Interviewer: The target is the endoribonuclease YbeY from Pseudomonadota: MLRSFQRWLEAIPALRRRKGMSEINILIVDGKSGRDYNRRFRARDYATNVLSFPYEPVAGEASGLLGDLVICAPVVAREAREQGKDPRDHYAHLAIHGALHLLGHDHEDDAEAERMEALERRILAGFGIADPYRGAEG

The starting binder is a nanobody: QVQLQESGGGLVQAGGSLRLSCAASGYSIRFYEMGWYRQAPGKEREFVAAINRLGSTYYADSVKGRFTISRDNAKNTVYLQMNSLKPEDTAVYYCAATRGSFSPKEYWGQGTQVTVSS

This is the structural model for those sequences.
């Protein structure tokens, strides 16, 4: 699993250009912890699939740390079952999605959201993973 | 500029049903996590239900099995089907949209009153 996360994240062009100078921490949590994180930081009292916590460097800091991803394992498993997808494919999507947020990608408007989704689809296709945005089958 | 408008609230007898709607404008809801929250007099606003961009749903324990959240991205609308209503479900119900993850940016509707009589 951990080596799979590294392989997926290294396929992101911005991280590839940084040649290992960037760090993203990935924390896999249970449902209670996932709910606590989402309640504390988003004021949403349920466990969600992934949360991204950007690291805010101090001026002059040379840290390559981009931030943390908190992924809730039971939520990922349930969502994968509901969507009829391999849990491994769902982890890949969520890791790439979360990492793009840590890199400063955002959904400021519909056009930016479409561009971010297109990038995710291209990266996932390189791993043989089906388009997660194709339709509402789950 | 995101705008959310709830409708479908009203007075209903215990055991009855209501369907709330939340119509969105100024953006496409397909890029947002959508949710319903409620606030009874003298209480803090509490989570009721959420549906993420991929269609997965989440419910508070108090409503699980009785309420169903759904989204229709073509109509830019989110629904809350409320069945087997109880007096303790009486509250103002708010629709909310968030970009998800760590973002504090969130949008709220004005609310619709649901009153469940015994």
């Amino acid at each position: 699993m951990l080596r799979s996360f590294q392989r997926w994240l290294e396929a992101i062009p911005a991280l590839r250009r940084r040649k290992g100078m960037s760090e993203i921490n990935i924390l896999i949590v249970d449902g209670k912890s996932g709910r606590d994180y989402n309640r504390r930081f988003r004021a949403r009292d349920y466990a969600t699939n992934v949360l991204s916590f950007p690291y805010e460097p101090v001026a002059g800091e040379a840290s390559g740390l981009l931030g943390d991803l908190v992924i809730c394992a039971p939520v990922v498993a349930r969502e994968a079952r509901e969507q009829g997808k391999d849990p491994r494919d769902h982890y890949a999507h969520l890791a790439i999605h979360g990492a793009l947020h840590l890199l400063g990608h955002d959904h400021e408007d519909d056009a930016e959201a479409e561009r971010m989704e297109a990038l995710e689809r291209r990266i996932l296709a390189g791993f043989g993973i089906a388009d997660p945005y194709r339709g509402a089958e789950g | 500029q995101v705008q959310l408008q709830e409708s479908g609230g009203g007075l209903v007898q215990a055991g009855g049903s209501l369907r709330l709607s939340c119509a969105a404008s100024g953006y496409s809801i397909r890029f947002y996590e959508m949710g319903w929250y409620r606030q009874a007099p003298g209480k803090e606003r509490e989570f009721v239900a959420a549906i993420n961009r991929l269609g997965s749903t989440y419910y508070a324990d108090s409503v699980k099995g009785r309420f169903t959240i759904s989204r229709d991205n073509a109509k830019n609308t989110v629904y809350l089907q409320m069945n087997s209503l109880k007096p303790e479900d009486t509250a103002v119900y708010y629709c909310a949209a968030t970009r998800g993850s760590f973002s504090p940016k969130e949008y709220w509707g004005q609310g619709t009153q649901v009153t469940v009589s015994s």

How does it sit?

Designer: Numbering sequentially along each chain, CDR1 meets the target's helix around E114 and E117, CDR2 reaches its E79 and Y133, and CDR3 spans its R42, R44 and acidic loop near D106. Every structure and binding effect here is predicted by computation, with nothing measured in a laboratory.

Interviewer: Take binder mutations A50R, R53T and R99D. A50 rests on target Y46, R53 pairs with target E117, and R99 with target D106. Keep this mutant or drop it?

Designer: Drop it; predicted binding suffers badly, and no reliable pose emerges. Aspartate facing an acidic loop may be repelled, but any of the three could be responsible.

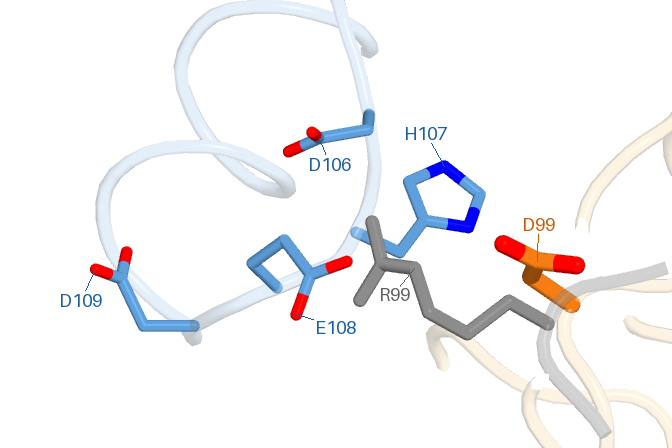
R99D near target D106 and E108, with old side chain gray, new orange and target residues blue. Dashes in these pictures mark polar contacts in a single prediction; the description keeps to bonds found in a majority of the models.

Interviewer: F31Y, L54Y and F102S replace side chains lying against the target's E117 helix, Y133, and S52 and P54, respectively. Should they go into affinity maturation?

Designer: No, they seem to undermine modelled binding. Y54 gains contacts, but Y31 loses target E114, and S102 trades its partners for target H101. Losing that ring may matter, as may two salt bridges broken elsewhere.

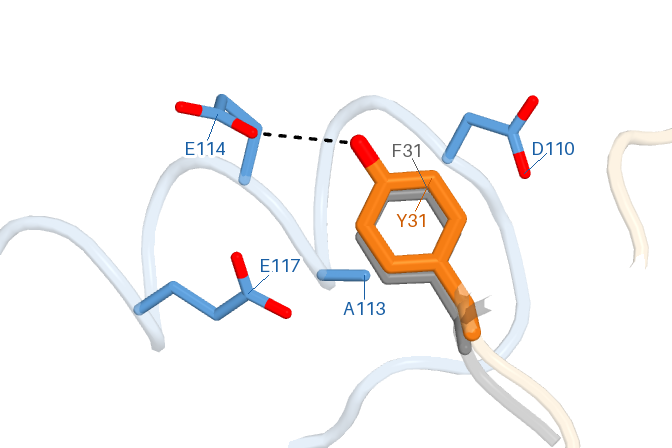
F31Y beside target D110, A113, E114 and E117.

Interviewer: Consider L54V, T98Y and R99N. L54 contacts target Y133, T98 grazes target R42 and R44, and R99 pairs with target D106. Is affinity lost?

Designer: Yes, predicted affinity falls. Y98 lies against target R44, but V54 makes little contact and N99 loses the salt bridge, perhaps an important anchor.

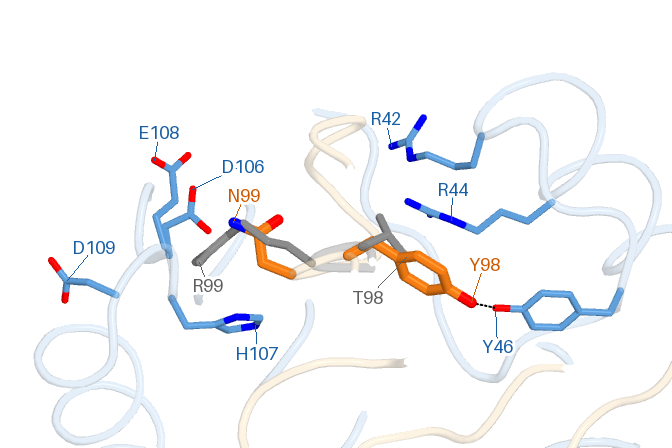
R99N and T98Y near target R42, R44 and D106.

Interviewer: Try T98D alone, where threonine only brushes those two target arginines. The consequence?

Designer: Improvement, as predicted. D98 forms salt bridges with both R42 and R44, so complementary charge probably explains the gain. This mutant becomes the incumbent, the design on which further mutations are made.

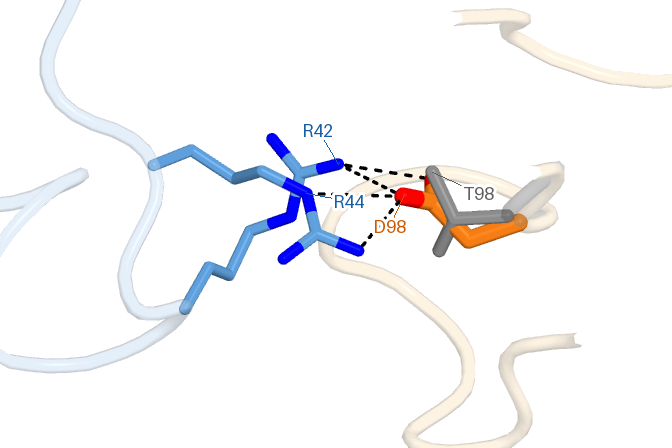
T98D beside target R42 and R44.

Interviewer: Would Y27R, R53V and F102Y help or hurt? Y27 skims target D110, R53 bonds to target H97, E117 and Y133, and F102 now contacts target S52, H97 and H101.

Designer: Help, in the model, and all three carry forward. R27 hydrogen-bonds to the target's E108 backbone, V53 gives up the polar bonds to rest on target Y133, and Y102 settles against target F41, F53 and P54. The acidic loop plausibly suits arginine and the hydrophobic patch a ring, though credit can't be divided.

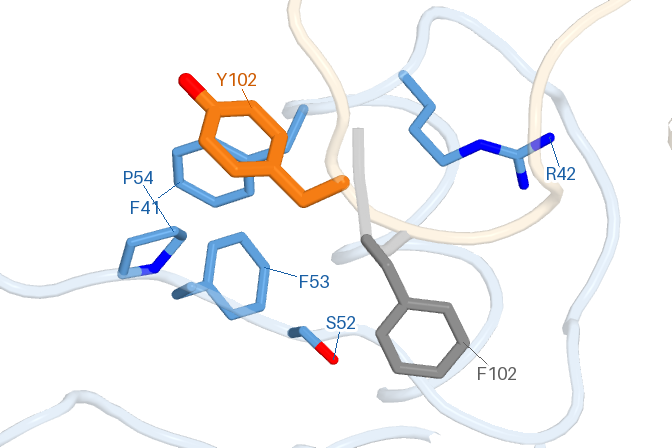
F102Y near target F41, F53 and P54, with the old binder laid onto the new pose.

Interviewer: Now S56L, D98N and Y107R. S56 touches target E79, D98 bridges the arginines, and Y107 has no lasting contact. Keep or drop?

Designer: Drop; computed binding suffers greatly. L56 reaches target E82 and Q83 too, and R107 still has no steady partner. Neutral N98 loses both salt bridges, my main suspect given what T98D achieves.

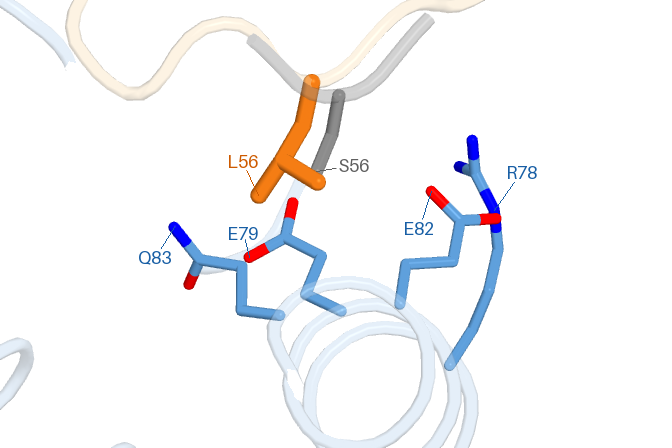
S56L beside target E79, E82 and Q83.

Interviewer: What of R30K, S56D and E106K? R30 pairs with target E114 and E117, S56 touches target E79, and binder E106 pairs with target R44. Worth maturing?

Designer: No, predicted binding is severely undermined, with no trustworthy pose. Repulsion is plausible twice over: D56 would face a glutamate and K106 an arginine.

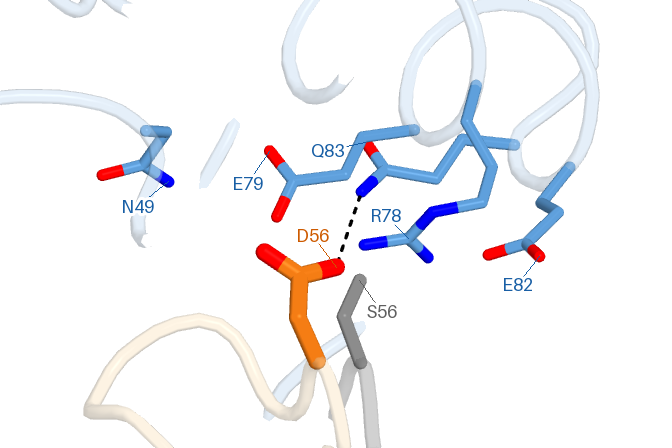
S56D near target E79 and E82.

Interviewer: Take A50V, L54S and Y58H. A50 and Y58 lie against target Y46, Y58 also touches target V75 and hydrogen-bonds to E79, and L54 contacts target Q83 and Y133. Does affinity fall?

Designer: Yes, sharply, by prediction. V50 keeps its contact, S54 hydrogen-bonds to Q83 but leaves Y133, and H58 retains only Y46. The smaller side chains at 54 and 58 probably cover their sites less well.

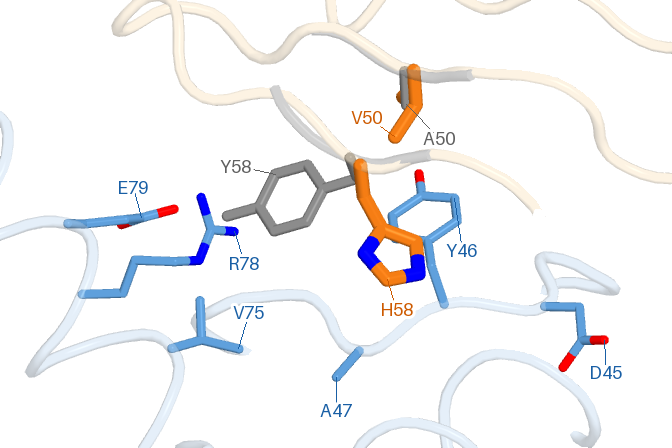
Y58H and A50V near target Y46, V75 and E79.

Interviewer: R99K alters the partner of target D106. A verdict on its effect?

Designer: None, essentially, in the prediction. Lysine keeps the salt bridge and hydrogen-bonds to the target's H107 backbone, suggesting either positive side chain serves. The incumbent retains arginine.

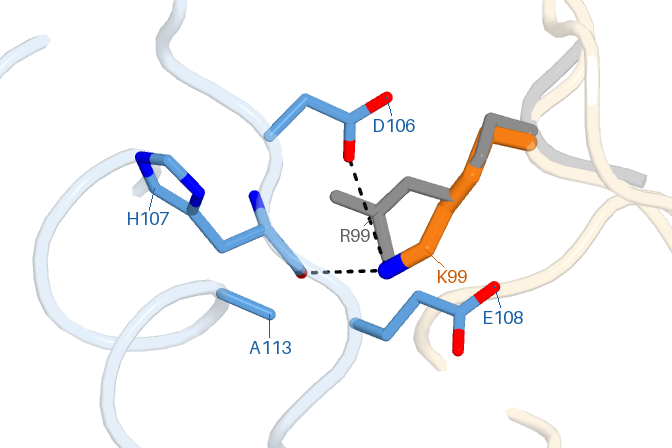
R99K beside target D106 and H107.

Interviewer: Do S28H, L54V and Y102F help or hurt? S28's backbone bonds to target D110, L54 touches target Q83 and Y133, and Y102 covers target F41, F53 and P54.

Designer: They hurt modelled binding. H28 keeps the bond, but V54 loses Q83 and F102 holds only P54. Thinner packing at either place could explain it.

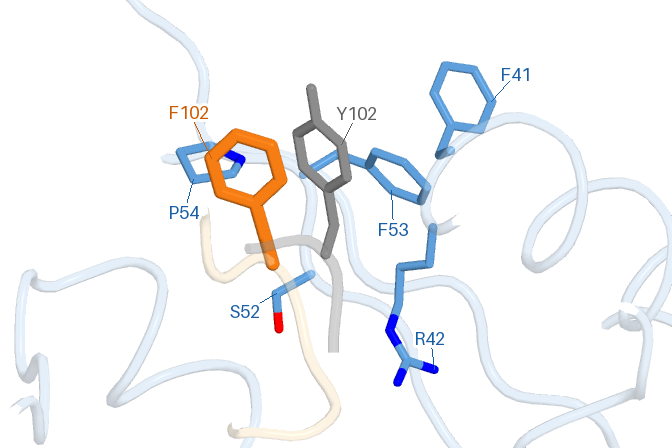
Y102F near target F41, F53 and P54.

Interviewer: Consider S28G, E33R and Y58F. S28 bonds to target D110, E33 to target R42 and Y46, and Y58 to target E79. Would you keep them?

Designer: I'd drop them; the predicted loss is large. G28 loses steady contact, R33 brings positive charge near target R44, and F58 still packs but lacks the hydroxyl for E79. Binder R27 also lets go, so several causes may combine.

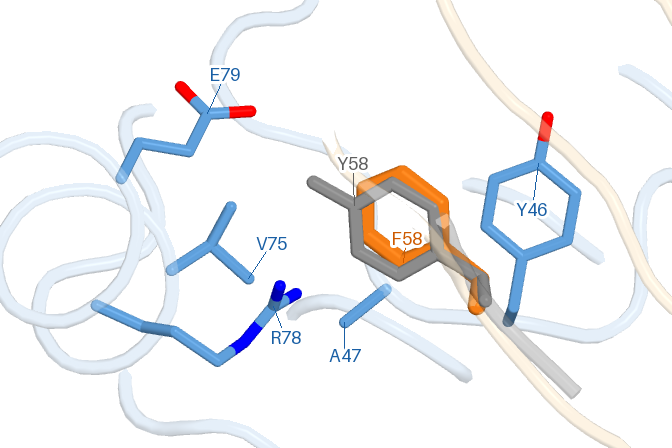
Y58F beside target Y46, V75 and E79.

Interviewer: And V53M, Y58L and Y102R? V53 rests on target Y133, Y58 on target Y46, V75 and E79, and Y102 on the target's F41 patch. Do they belong in maturation?

Designer: No, they seem to weaken computed binding drastically. M53 merely grazes target A136, L58 keeps only Y46, and R102 leaves the patch to bond to the target's H101 backbone. Removing two well-seated rings is a likely cost.

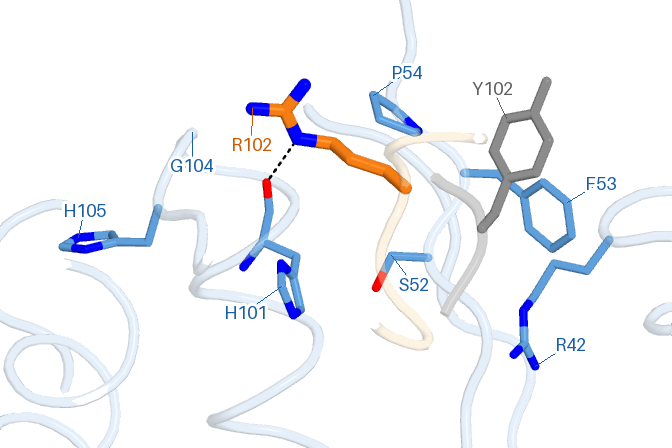
Y102R near target F53, P54 and H101.

Interviewer: E33D shortens the side chain that pairs with target R42 and hydrogen-bonds to target Y46. Is affinity lost?

Designer: No, predicted affinity is about preserved, and the incumbent stands. D33 hardly reaches either partner, so those bonds look dispensable, perhaps because binder D98 already engages R42.

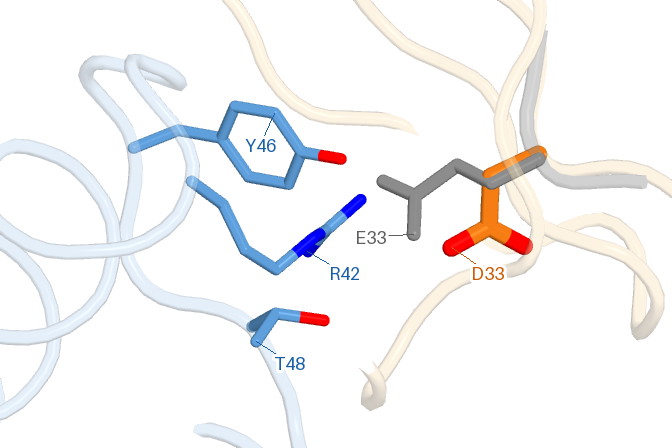
E33D beside target R42 and Y46.

Interviewer: Now D98N, G100N and E106L. Binder D98 pairs with target R42 and R44, binder E106 with R44, and G100 brushes target R42 and V50. In a word?

Designer: Decline, in the model. N98 and L106 touch R44 without salt bridges, while N100 makes only glancing contacts. Taking two acids away from the arginines probably does the damage.

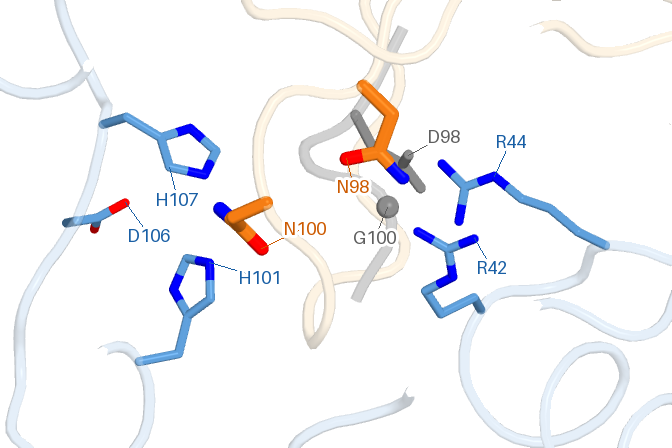
D98N and G100N near target R42, R44 and H101.

Interviewer: G100F alone puts a ring where glycine scarcely meets target R42 and V50. Help or hurt?

Designer: Hurt, by prediction. F100 lies against target H97, and its backbone bonds to target H101, so the contacts don't explain the loss. The loop may need glycine's flexibility.

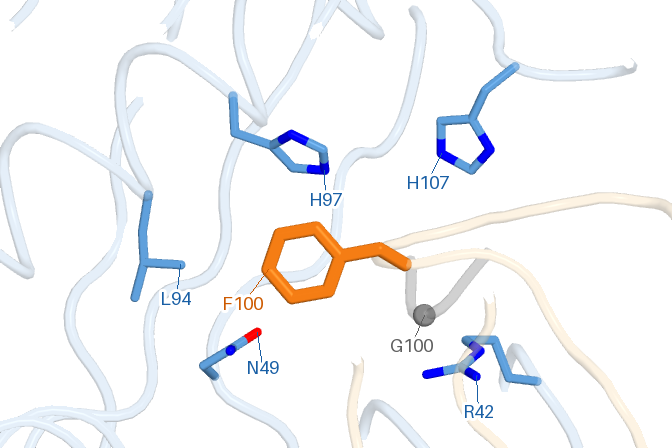
G100F near target R42 and H97.

Interviewer: Take R30V, T57I and A96Q. R30 pairs with target E114 and E117 despite nearby R121, T57's backbone bonds to target R78, and A96 skims target R44. Keep or drop?

Designer: Drop; expected binding suffers heavily. I57 and Q96 preserve the old contacts, whereas V30 has no stable partner. That points toward the lost salt bridges without isolating them.

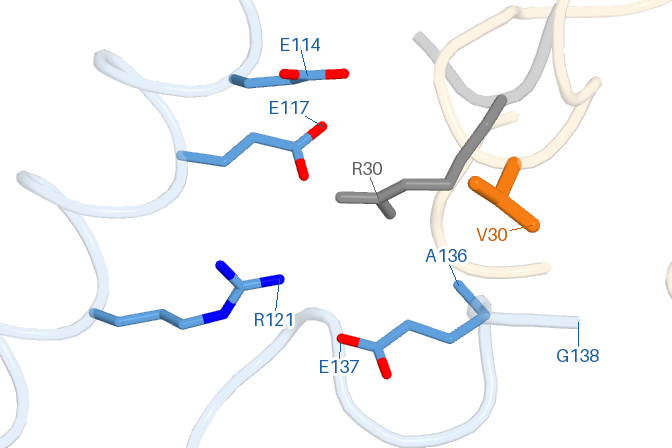
R30V near target E114, E117 and R121.

Interviewer: What about E33D, S101Y and E106D? E33 bonds to target R42 and Y46, S101's backbone to R42, and binder E106 pairs with target R44. Should they go into maturation?

Designer: Yes, they seem to boost predicted binding, making this the incumbent. Y101 lies against target H101 and H107 and hydrogen-bonds to target D106. Binder D106 keeps the R44 bridge, and D33 again makes little contact. Since E33D alone is neutral, the tyrosine's ring and hydroxyl are the likeliest contributors, though E106D may share the credit.

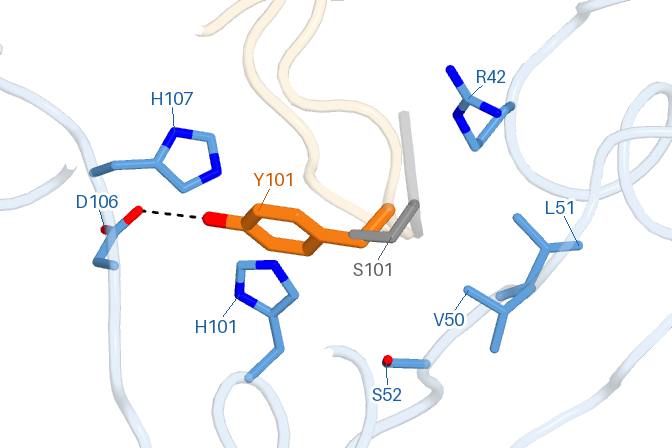
S101Y beside target H101, D106 and H107.

Interviewer: Consider S28N, F31Q and S56Q. S28 bonds to target D110, F31 lies across target D110, A113, E114 and E117, and S56 touches target E79. Does the mutant lose affinity?

Designer: Yes, a great deal in the prediction, and no dependable pose remains. Glutamine may poorly replace the broad ring at 31, but without a pose that is conjecture.

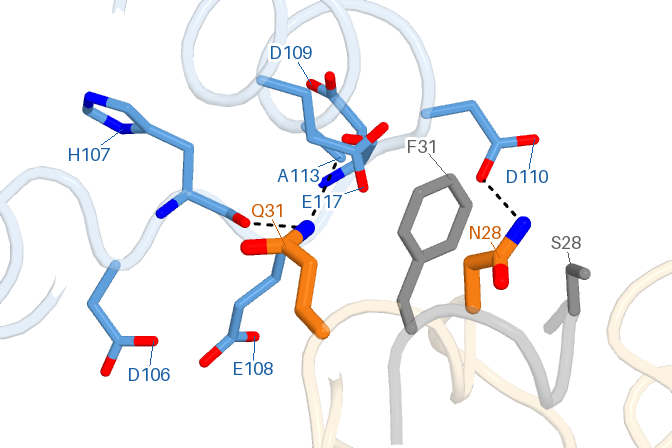
F31Q and S28N near target D110, A113 and E117.

Interviewer: Which design comes out best overall?

Designer: The one carrying Y27R, E33D, R53V, T98D, S101Y, F102Y and E106D, predicted to bind far better than the start, with a confidently modelled interface: QVQLQESGGGLVQAGGSLRLSCAASGRSIRFYDMGWYRQAPGKEREFVAAINVLGSTYYADSVKGRFTISRDNAKNTVYLQMNSLKPEDTAVYYCAADRGYYSPKDYWGQGTQVTVSS

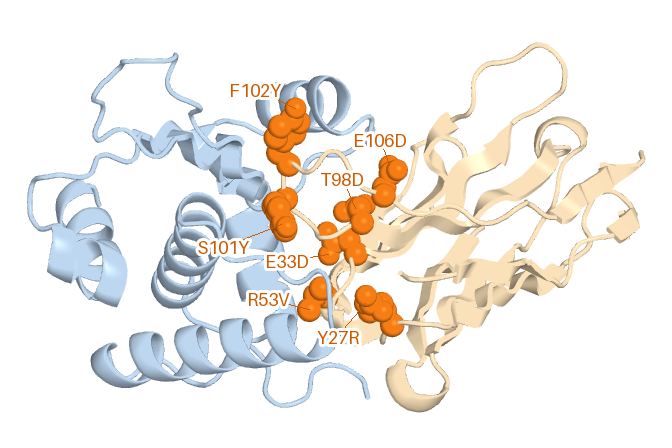
The final complex, target pale blue and binder pale orange, with side chains that differ from the start as orange spheres.

Interviewer: What does this target want from a binder?

Designer: The predictions favor matched charges. Acids at binder positions 98 and 106 meet target R42 and R44, with aspartate at 98 the clearest single gain. Arginine or lysine at 99 and arginine at 27 suit the target's acidic loop, while arginine at 30 pairs with its E117.

They also favor well-placed rings: phenylalanine at 31 on the target's helix, and tyrosines at 58 by its Y46 and E79, at 101 by its histidines, and at 102 on its F41 and F53. Leucine at 54 suits target Y133, though these packing preferences all come from combined mutations.

The modelled results argue against neutralizing or reversing the charges at 30, 98, 99 and 106, stripping those rings, putting a positive charge at 33, or replacing glycine 100 with something bulky, even when it adds contacts.